Interviewer: The target is a nuclear transport factor 2 family protein from an unclassified Dysgonomonas.

Target sequence: MNTTIKNTIEQLENQLLDAMLHADVETLDKLIHPDLLFNSAMGQTVTKEIDLQSYSSGLMKVHNISATNQQINIIGDTAVVAVTIDMNGEYGVQPISGKVRFLRVWKQFNNNWQIIAGSSVMI

Starting minibinder sequence: SEFKKLVKKALKGLSKKDQKALLAEIYDVAKKYYNKASKGDSEKSKKRMKNAQEMMDDANELLQ

Predicted complex (target, then binder):
Amino acid sequence: MNTTIKNTIEQLENQLLDAMLHADVETLDKLIHPDLLFNSAMGQTVTKEIDLQSYSSGLMKVHNISATNQQINIIGDTAVVAVTIDMNGEYGVQPISGKVRFLRVWKQFNNNWQIIAGSSVMI
Amino acid sequence: SEFKKLVKKALKGLSKKDQKALLAEIYDVAKKYYNKASKGDSEKSKKRMKNAQEMMDDANELLQ
């Protein structure tokens, strides 16, 4: 049971990274809960609308993105993911690159999982 | 708007030429998302169109 759910969360995590890479706002909109609170590595709290607008405006561009050292704990209808994301991209005209350690929380709603919370730190 | 604040931060320190180029790109990308959303007729499609229109309006305002 938890192994099947872990596989589902792994696939959702892959869909998330692919959506970021391609600025696939429709997929991001499906994966992110309306009431998301996420703390960026720079200490800013980001909401769903702001996160989506960063992609739909072209401000956030992801050129390369990969995940390593992923850990997934399933706790009932909640999944907690700890993962290192290595990314190259741009914000506005500023190049960004680096490794960020994310903690991400998924919650199941009617057989669908959505991201409800997260935090990140630069490493 | 919160989006306008995001854009202003991204413009900070850029030349007027580079500010205009970034604002034009923001407008064009937002327009593409507007056009994609306009192909649907759902409440989500209408919301996406409205959000994209607001981003285009913000970019135009900042070009003034």

All structures and binding effects here, however believable, are computed predictions rather than measurements.

The first candidate is M55Q, on the binder's third helix, where methionine rests against the target's Q53, S56 and S57. What happens?

Designer: Predicted affinity is far lower, and the binder no longer has a reliable modelled placement. Glutamine is about as long as methionine, so its polar amide is probably a poor substitute for the greasy thioether. The starting design remains the incumbent.

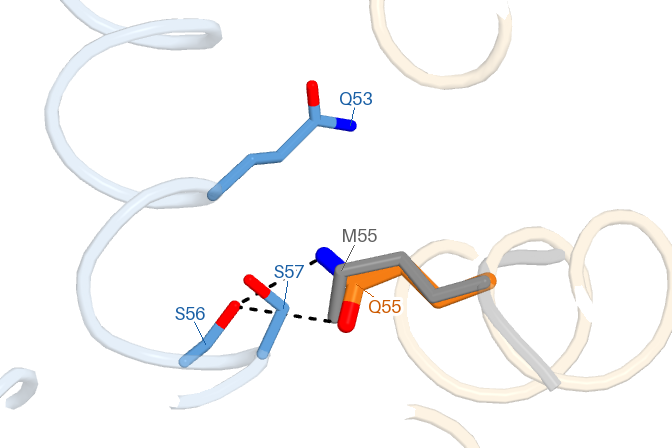
Binder mutation M55Q is shown by target Q53, S56 and S57, with the old side chain gray, the new one orange and target residues blue. Only one of the repeated predictions is pictured each time, with dashes for its possible hydrogen bonds; the text counts only contacts that most of the models share.

Interviewer: What about M55Y together with A10G? The binder's A10, in helix 1, only grazes target L59, Y91 and G92.

Designer: This is a poorer predicted binder than the incumbent. It docks differently, with Y55 against target V93 and Q94, and G10 just reaching target Q53, S57 and L59. The bulky ring may not fit methionine's place, or glycine may loosen the helix, but the effects cannot be separated.

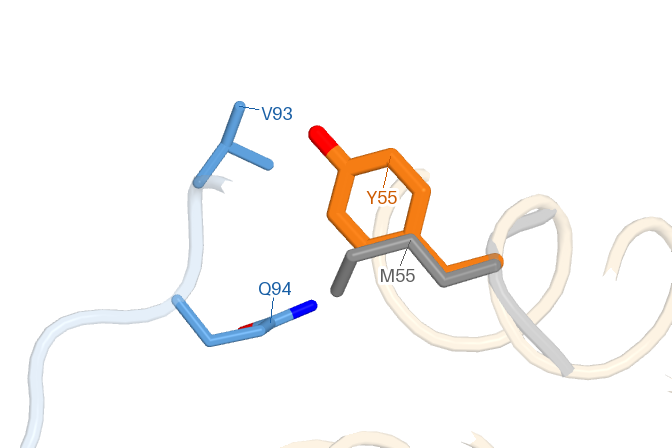
Binder mutation M55Y is shown by target V93 and Q94, with the old binder overlaid on the new pose.

Interviewer: In binder helix 2, L22 lies against the target's loop residue G92. How does L22I fare?

Designer: It is expected to reduce affinity sharply, so leucine stays. Isoleucine meets target V93 instead, and binder A10 settles against target Y91. Branching closer to the backbone may fit this loop less well, though the contacts hardly explain so large a loss.

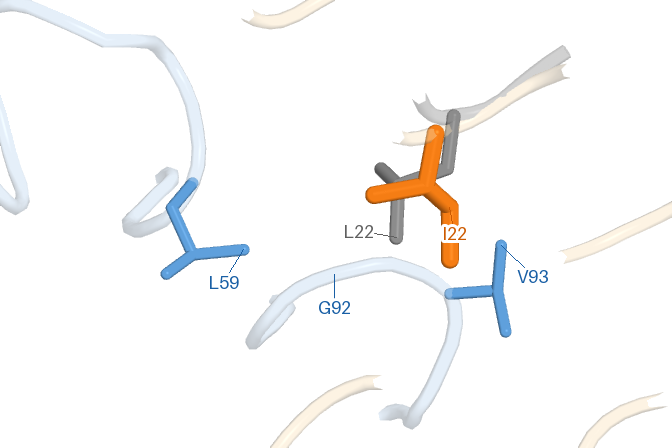
Binder mutation L22I appears beside target L59, G92 and V93.

Interviewer: On the same helix, V29 touches target S57 and G58. What does V29N do?

Designer: The modelled interaction gets stronger, and this candidate becomes the incumbent. Asparagine stays against target S57 and hydrogen bonds to its backbone. Elsewhere, binder E54 gains a hydrogen bond to target Q53, while binder M55 loses touch with target S56. The likely advantage is that an amide can satisfy exposed backbone at the end of a target helix, which valine's side chain cannot.

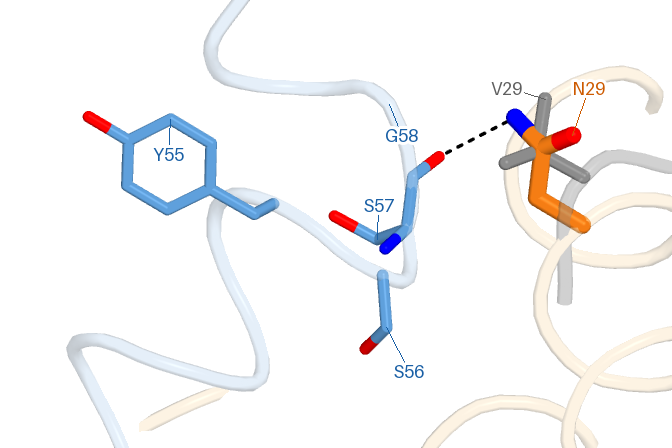
Binder mutation V29N is drawn with target Y55, S56, S57 and G58.

Interviewer: With N29 in place, take E2K and I26V. Binder E2, in helix 1, leans on target I50, and binder I26, in helix 2, on target L59.

Designer: Predicted affinity is about the same, and neither mutation is kept. Both new side chains retain those partners, although the bond from binder E54 to target Q53 disappears. Valine probably preserves enough hydrocarbon to cover the leucine, and lysine's stem may serve much as glutamate's does.

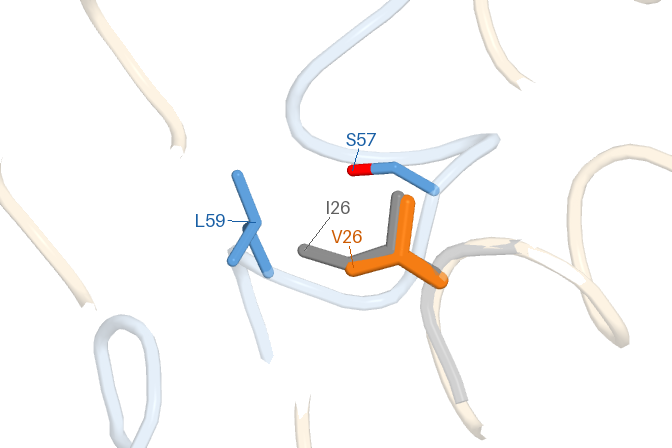
Binder mutation I26V appears next to target S57 and L59.

Interviewer: And F3Y with L14A? In the incumbent, helix 1's F3 lies across target Q53, S57 and L59, while the loop residue L14 meets target V93.

Designer: The pair is expected to hurt. Tyrosine touches target Q53 and S57 and hydrogen bonds to the serine, but target L59 loses contact with both it and binder I26. Binder A14 still reaches target V93, now joined by binder L22. Uncovering the target leucine may cost more than the hydrogen bond returns, though either mutation could be responsible.

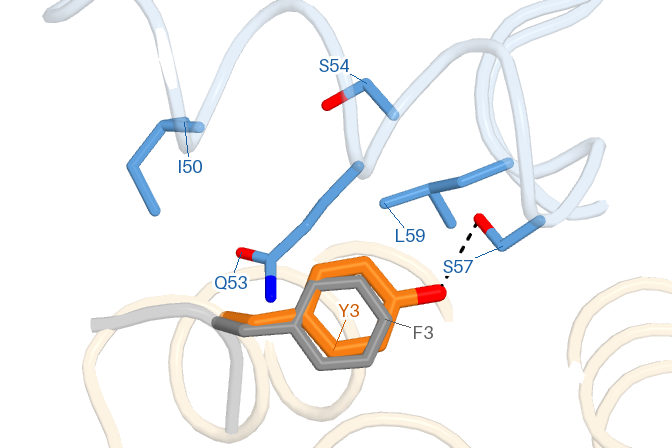
Binder mutation F3Y is shown among target I50, Q53, S54, S57 and L59.

Interviewer: How does L22I do in the N29 background, where the binder's leucine touches target L59 and G92?

Designer: Predicted affinity is lower than the incumbent's. Isoleucine sits against target G92 and V93, without the L59 contact. In both backgrounds it turns toward V93, which suggests that shape matters here even when size and hydrophobicity are unchanged.

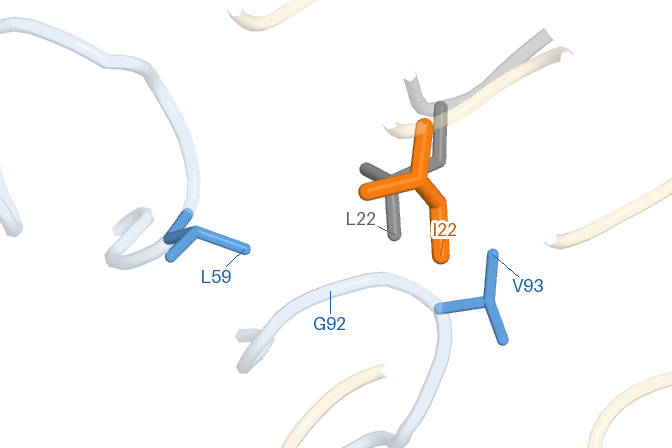
Target L59, G92 and V93 are drawn around binder mutation L22I.

Interviewer: Suppose the binder residues touching target I50 and L59 both become arginine, as E2R and I26R.

Designer: The modelled interaction gets much weaker, with no dependable docking from which to read contacts. I suspect I26R, since it puts a long, charged side chain where a hydrophobic one met the target's leucine, but this candidate does not isolate it.

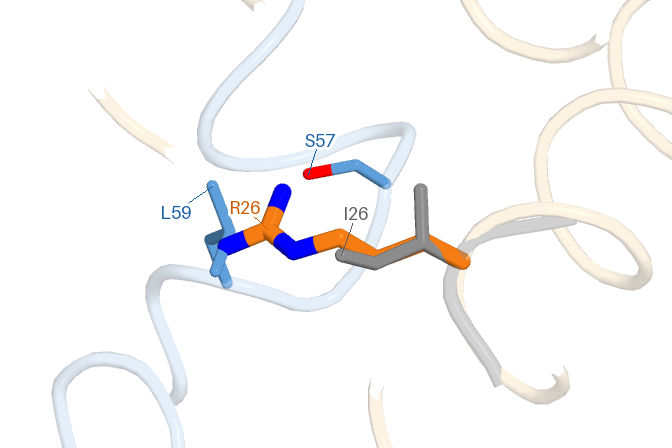
Binder mutation I26R is shown by target S57 and L59, with the variant overlaid on the earlier design's pose.

Interviewer: What of E2D with R48Q? Binder E2 touches target I50, and R48, in binder helix 3, forms a salt bridge with target D29.

Designer: Predicted affinity hardly moves, so the incumbent stands. Aspartate keeps the contact with target I50, while glutamine only brushes target D29. Binder K44 now pairs with that acid, and binder K36 loses its salt bridge to target E26. A neighbouring lysine may be compensating for the missing arginine.

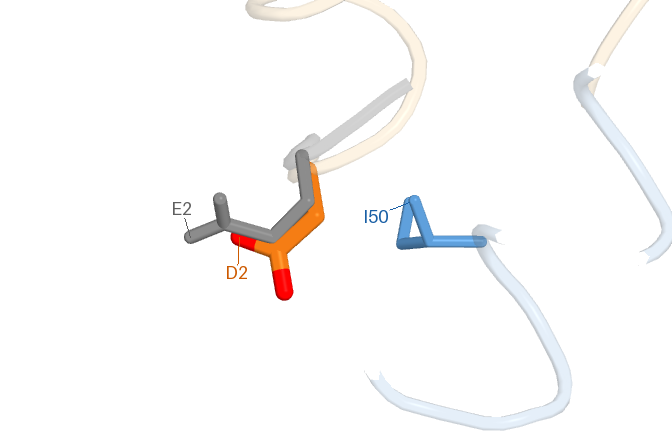
Binder mutation E2D appears beside target I50.

Interviewer: Another candidate combines I26V, at the contact with target L59, and N51Q. Binder N51, in helix 3, touches target E49 and has a backbone hydrogen bond with target Q53.

Designer: It is an equally good predicted binder, near enough, and is not carried forward. Valine holds target L59 and glutamine holds target E49, but binder positions 51 and 54 lose their bonds to target Q53. Meanwhile, target Y91 gains a backbone hydrogen bond with binder L6 and a contact with binder K9. These gains and losses may cancel.

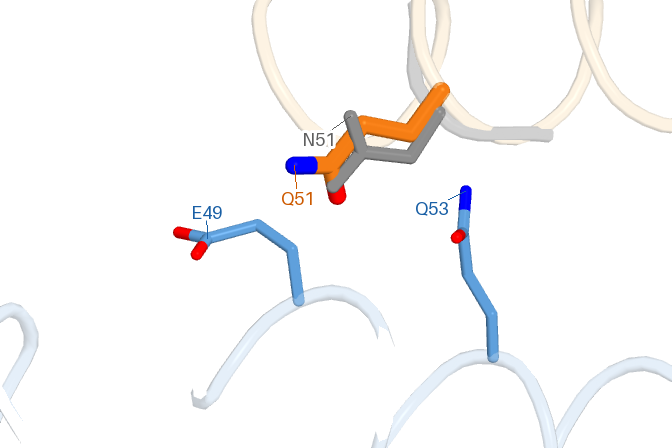
Binder mutation N51Q is drawn with target E49 and Q53.

Interviewer: What if the isoleucine facing target L59 changes alone, as I26A?

Designer: That is expected to hurt badly. Alanine loses target L59 and only skims target S57, and binder E54 lets go of target Q53. Since the valine candidates lose that same hydrogen bond with little effect, the likelier cause is a methyl group too short to reach the leucine.

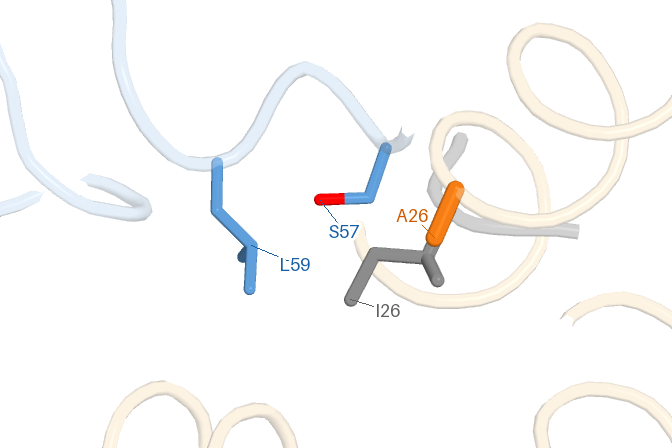
Binder mutation I26A is shown near target S57 and L59.

Interviewer: K44E reverses a charge in binder helix 3, where the lysine lies against target D29. What follows?

Designer: The modelled interaction is essentially as strong as before, and K44 is retained. Glutamate finds no lasting target partner, and the bond between binder E54 and target Q53 drops out. The lysine's contact seems to contribute little in this background.

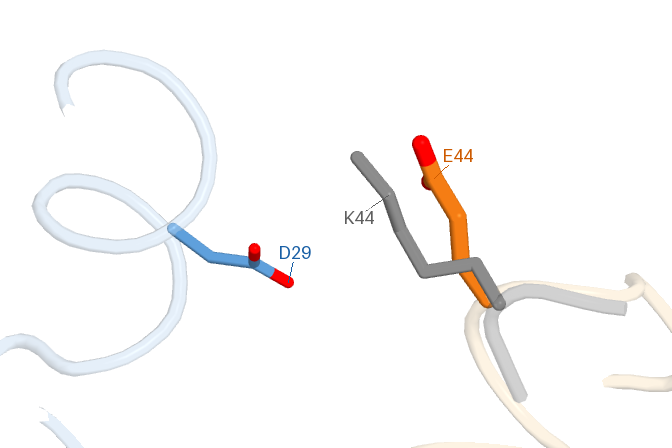
Binder mutation K44E appears with target D29.

Interviewer: How about I26H, again at the binder's contact with target L59?

Designer: It is a far poorer predicted binder, and its position on the target becomes uncertain. Histidine has bulk, but it is flat and polar. Taken with the valine, alanine and arginine candidates, this suggests that the site needs a branched hydrocarbon of moderate size.

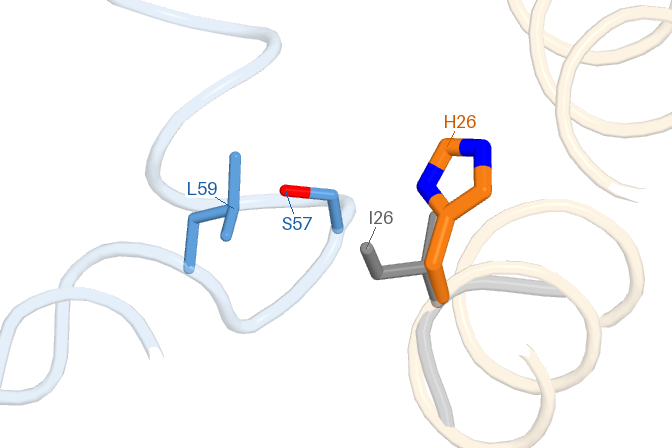
Binder mutation I26H is shown by target S57 and L59, with the variant superimposed on the earlier design's pose.

Interviewer: The incumbent's M55 rests on target Q53 and S57. What does M55D give?

Designer: Much lower predicted affinity. Aspartate touches and hydrogen bonds to target Q53 but no longer reaches target S57. Binder I26 also leaves target L59, and binder E54 loses its bond to target Q53. As with glutamine, a polar group apparently cannot replace methionine's flexible, nonpolar surface, and the disturbance seems to spread to helix 2.

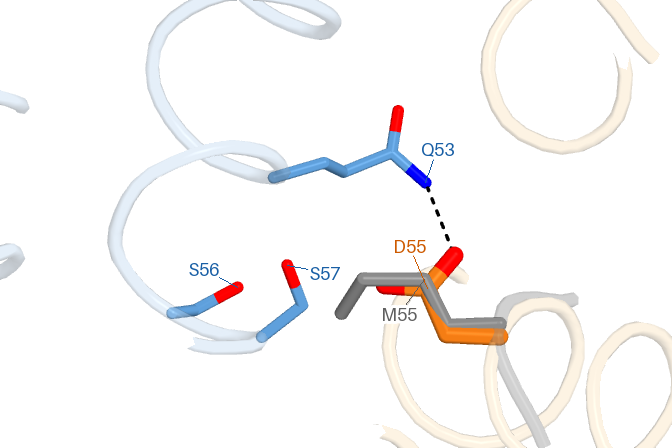
Binder mutation M55D is drawn beside target Q53, S56 and S57.

Interviewer: Binder K47, in helix 3, has no consistent contact with the target. What does K47R do?

Designer: It is expected to enhance affinity, and it joins V29N in the new incumbent. Arginine has no consistent target partner in this candidate either, so the contacts do not explain the gain.

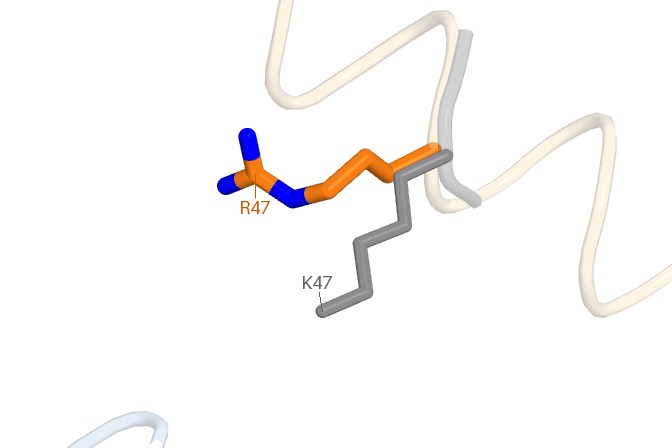
Binder mutation K47R is shown with no target residue near enough to draw.

Interviewer: Consider L6V with R48F. Binder L6, in helix 1, sits against target L59 and Y91, and binder R48 has its salt bridge to target D29.

Designer: This is a better predicted binder, so both mutations enter the incumbent. Valine contacts target I50 instead, and phenylalanine lies against target E26 and D29. The salt bridge to target E26 passes from binder K36 to binder K44. The ring may cover the acids' carbon stems while lysine supplies the countercharge, or valine may seat helix 1 better. Neither mutation can take the credit alone.

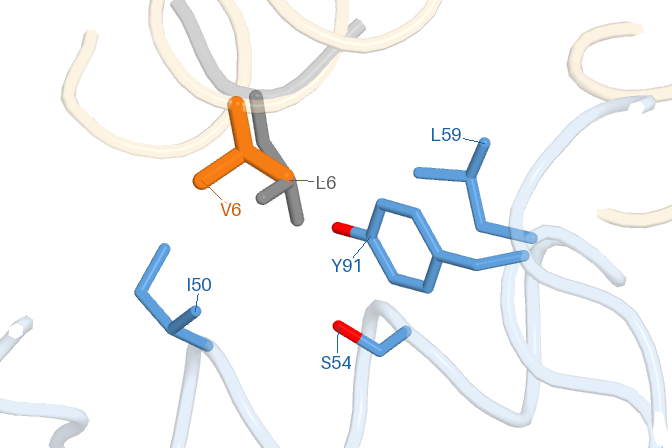
Binder mutation L6V appears among target I50, S54, L59 and Y91.

Interviewer: In that incumbent, helix 1's K9 makes only glancing contact with target Q44. And K9R?

Designer: Predicted affinity is practically unchanged, and lysine stays. Arginine rests more fully against target Q44, but this contact, probably at the edge of the interface, appears to add little.

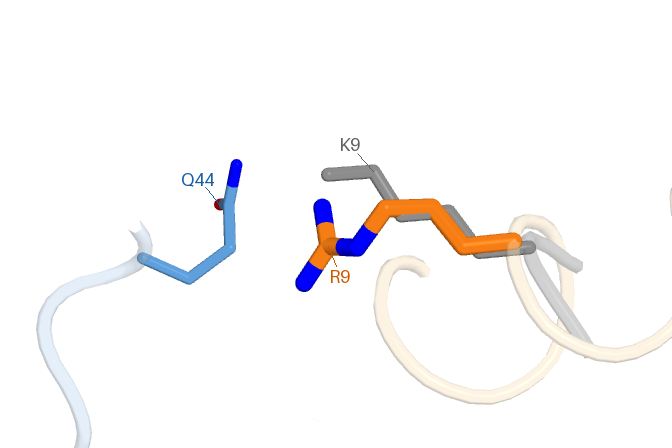
Binder mutation K9R is shown next to target Q44.

Interviewer: What happens with F3Q, replacing the binder ring that spans target Q53, S57 and L59?

Designer: The modelled interaction gets far weaker, and the mutation is dropped. Glutamine touches and hydrogen bonds to target Q53 but gives up S57 and L59, and binder M55 loses target S57 too. As in the tyrosine candidate, a new hydrogen bond seems a poor exchange for nonpolar contact with the leucine.

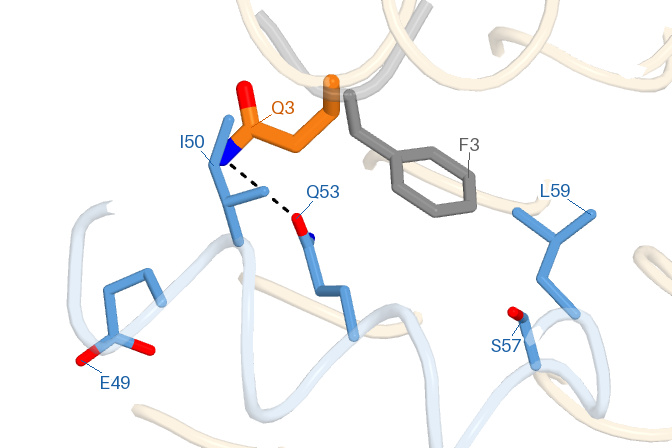
Binder mutation F3Q is drawn with target E49, I50, Q53, S57 and L59.

Interviewer: Which design comes out best overall?

Designer: The one carrying L6V, V29N, K47R and R48F. It is a far better predicted binder than the start, and its interface is modelled with confidence.

Its sequence is: SEFKKVVKKALKGLSKKDQKALLAEIYDNAKKYYNKASKGDSEKSKRFMKNAQEMMDDANELLQ

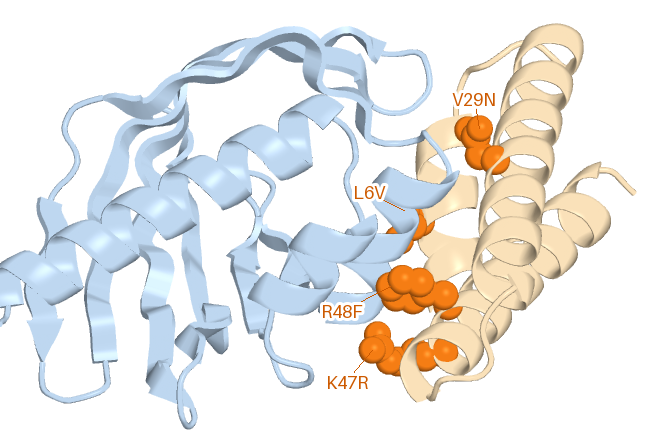
The whole final complex shows the target in pale blue and the binder in pale orange, with the side chains changed by L6V, V29N, K47R and R48F as orange spheres.

Interviewer: So what does this target want from a binder?

Designer: The predictions favor nonpolar cover over target Q53, S57 and L59. On the binder, that means phenylalanine at 3, methionine at 55 and isoleucine at 26, where valine also appears tolerated. Beside them, leucine is preferred at binder position 22, against target L59 and G92, and asparagine at 29, bonding to the backbone of target S57.

Around that centre, the favored design faces the target's acidic E26 and D29 with binder K44, R47 and F48. In the final model, R47 does form a salt bridge with target D29, although it also sits near the like charge of target K48. Binder F48 and V6 are supported only as a pair. Binder Y33 touches target V25 and S56, and binder E25 pairs with target K61, but their importance is untested. Candidates with changes at binder positions 2, 9, 44 and 51 suggest some freedom there.

The predictions argue against glutamine at binder position 3, glutamine or aspartate at 55, isoleucine at 22, and very small or polar side chains at 26. They favor a hydrogen bond to the target's backbone beside the nonpolar patch, but not hydrogen bonds gained by giving up that patch.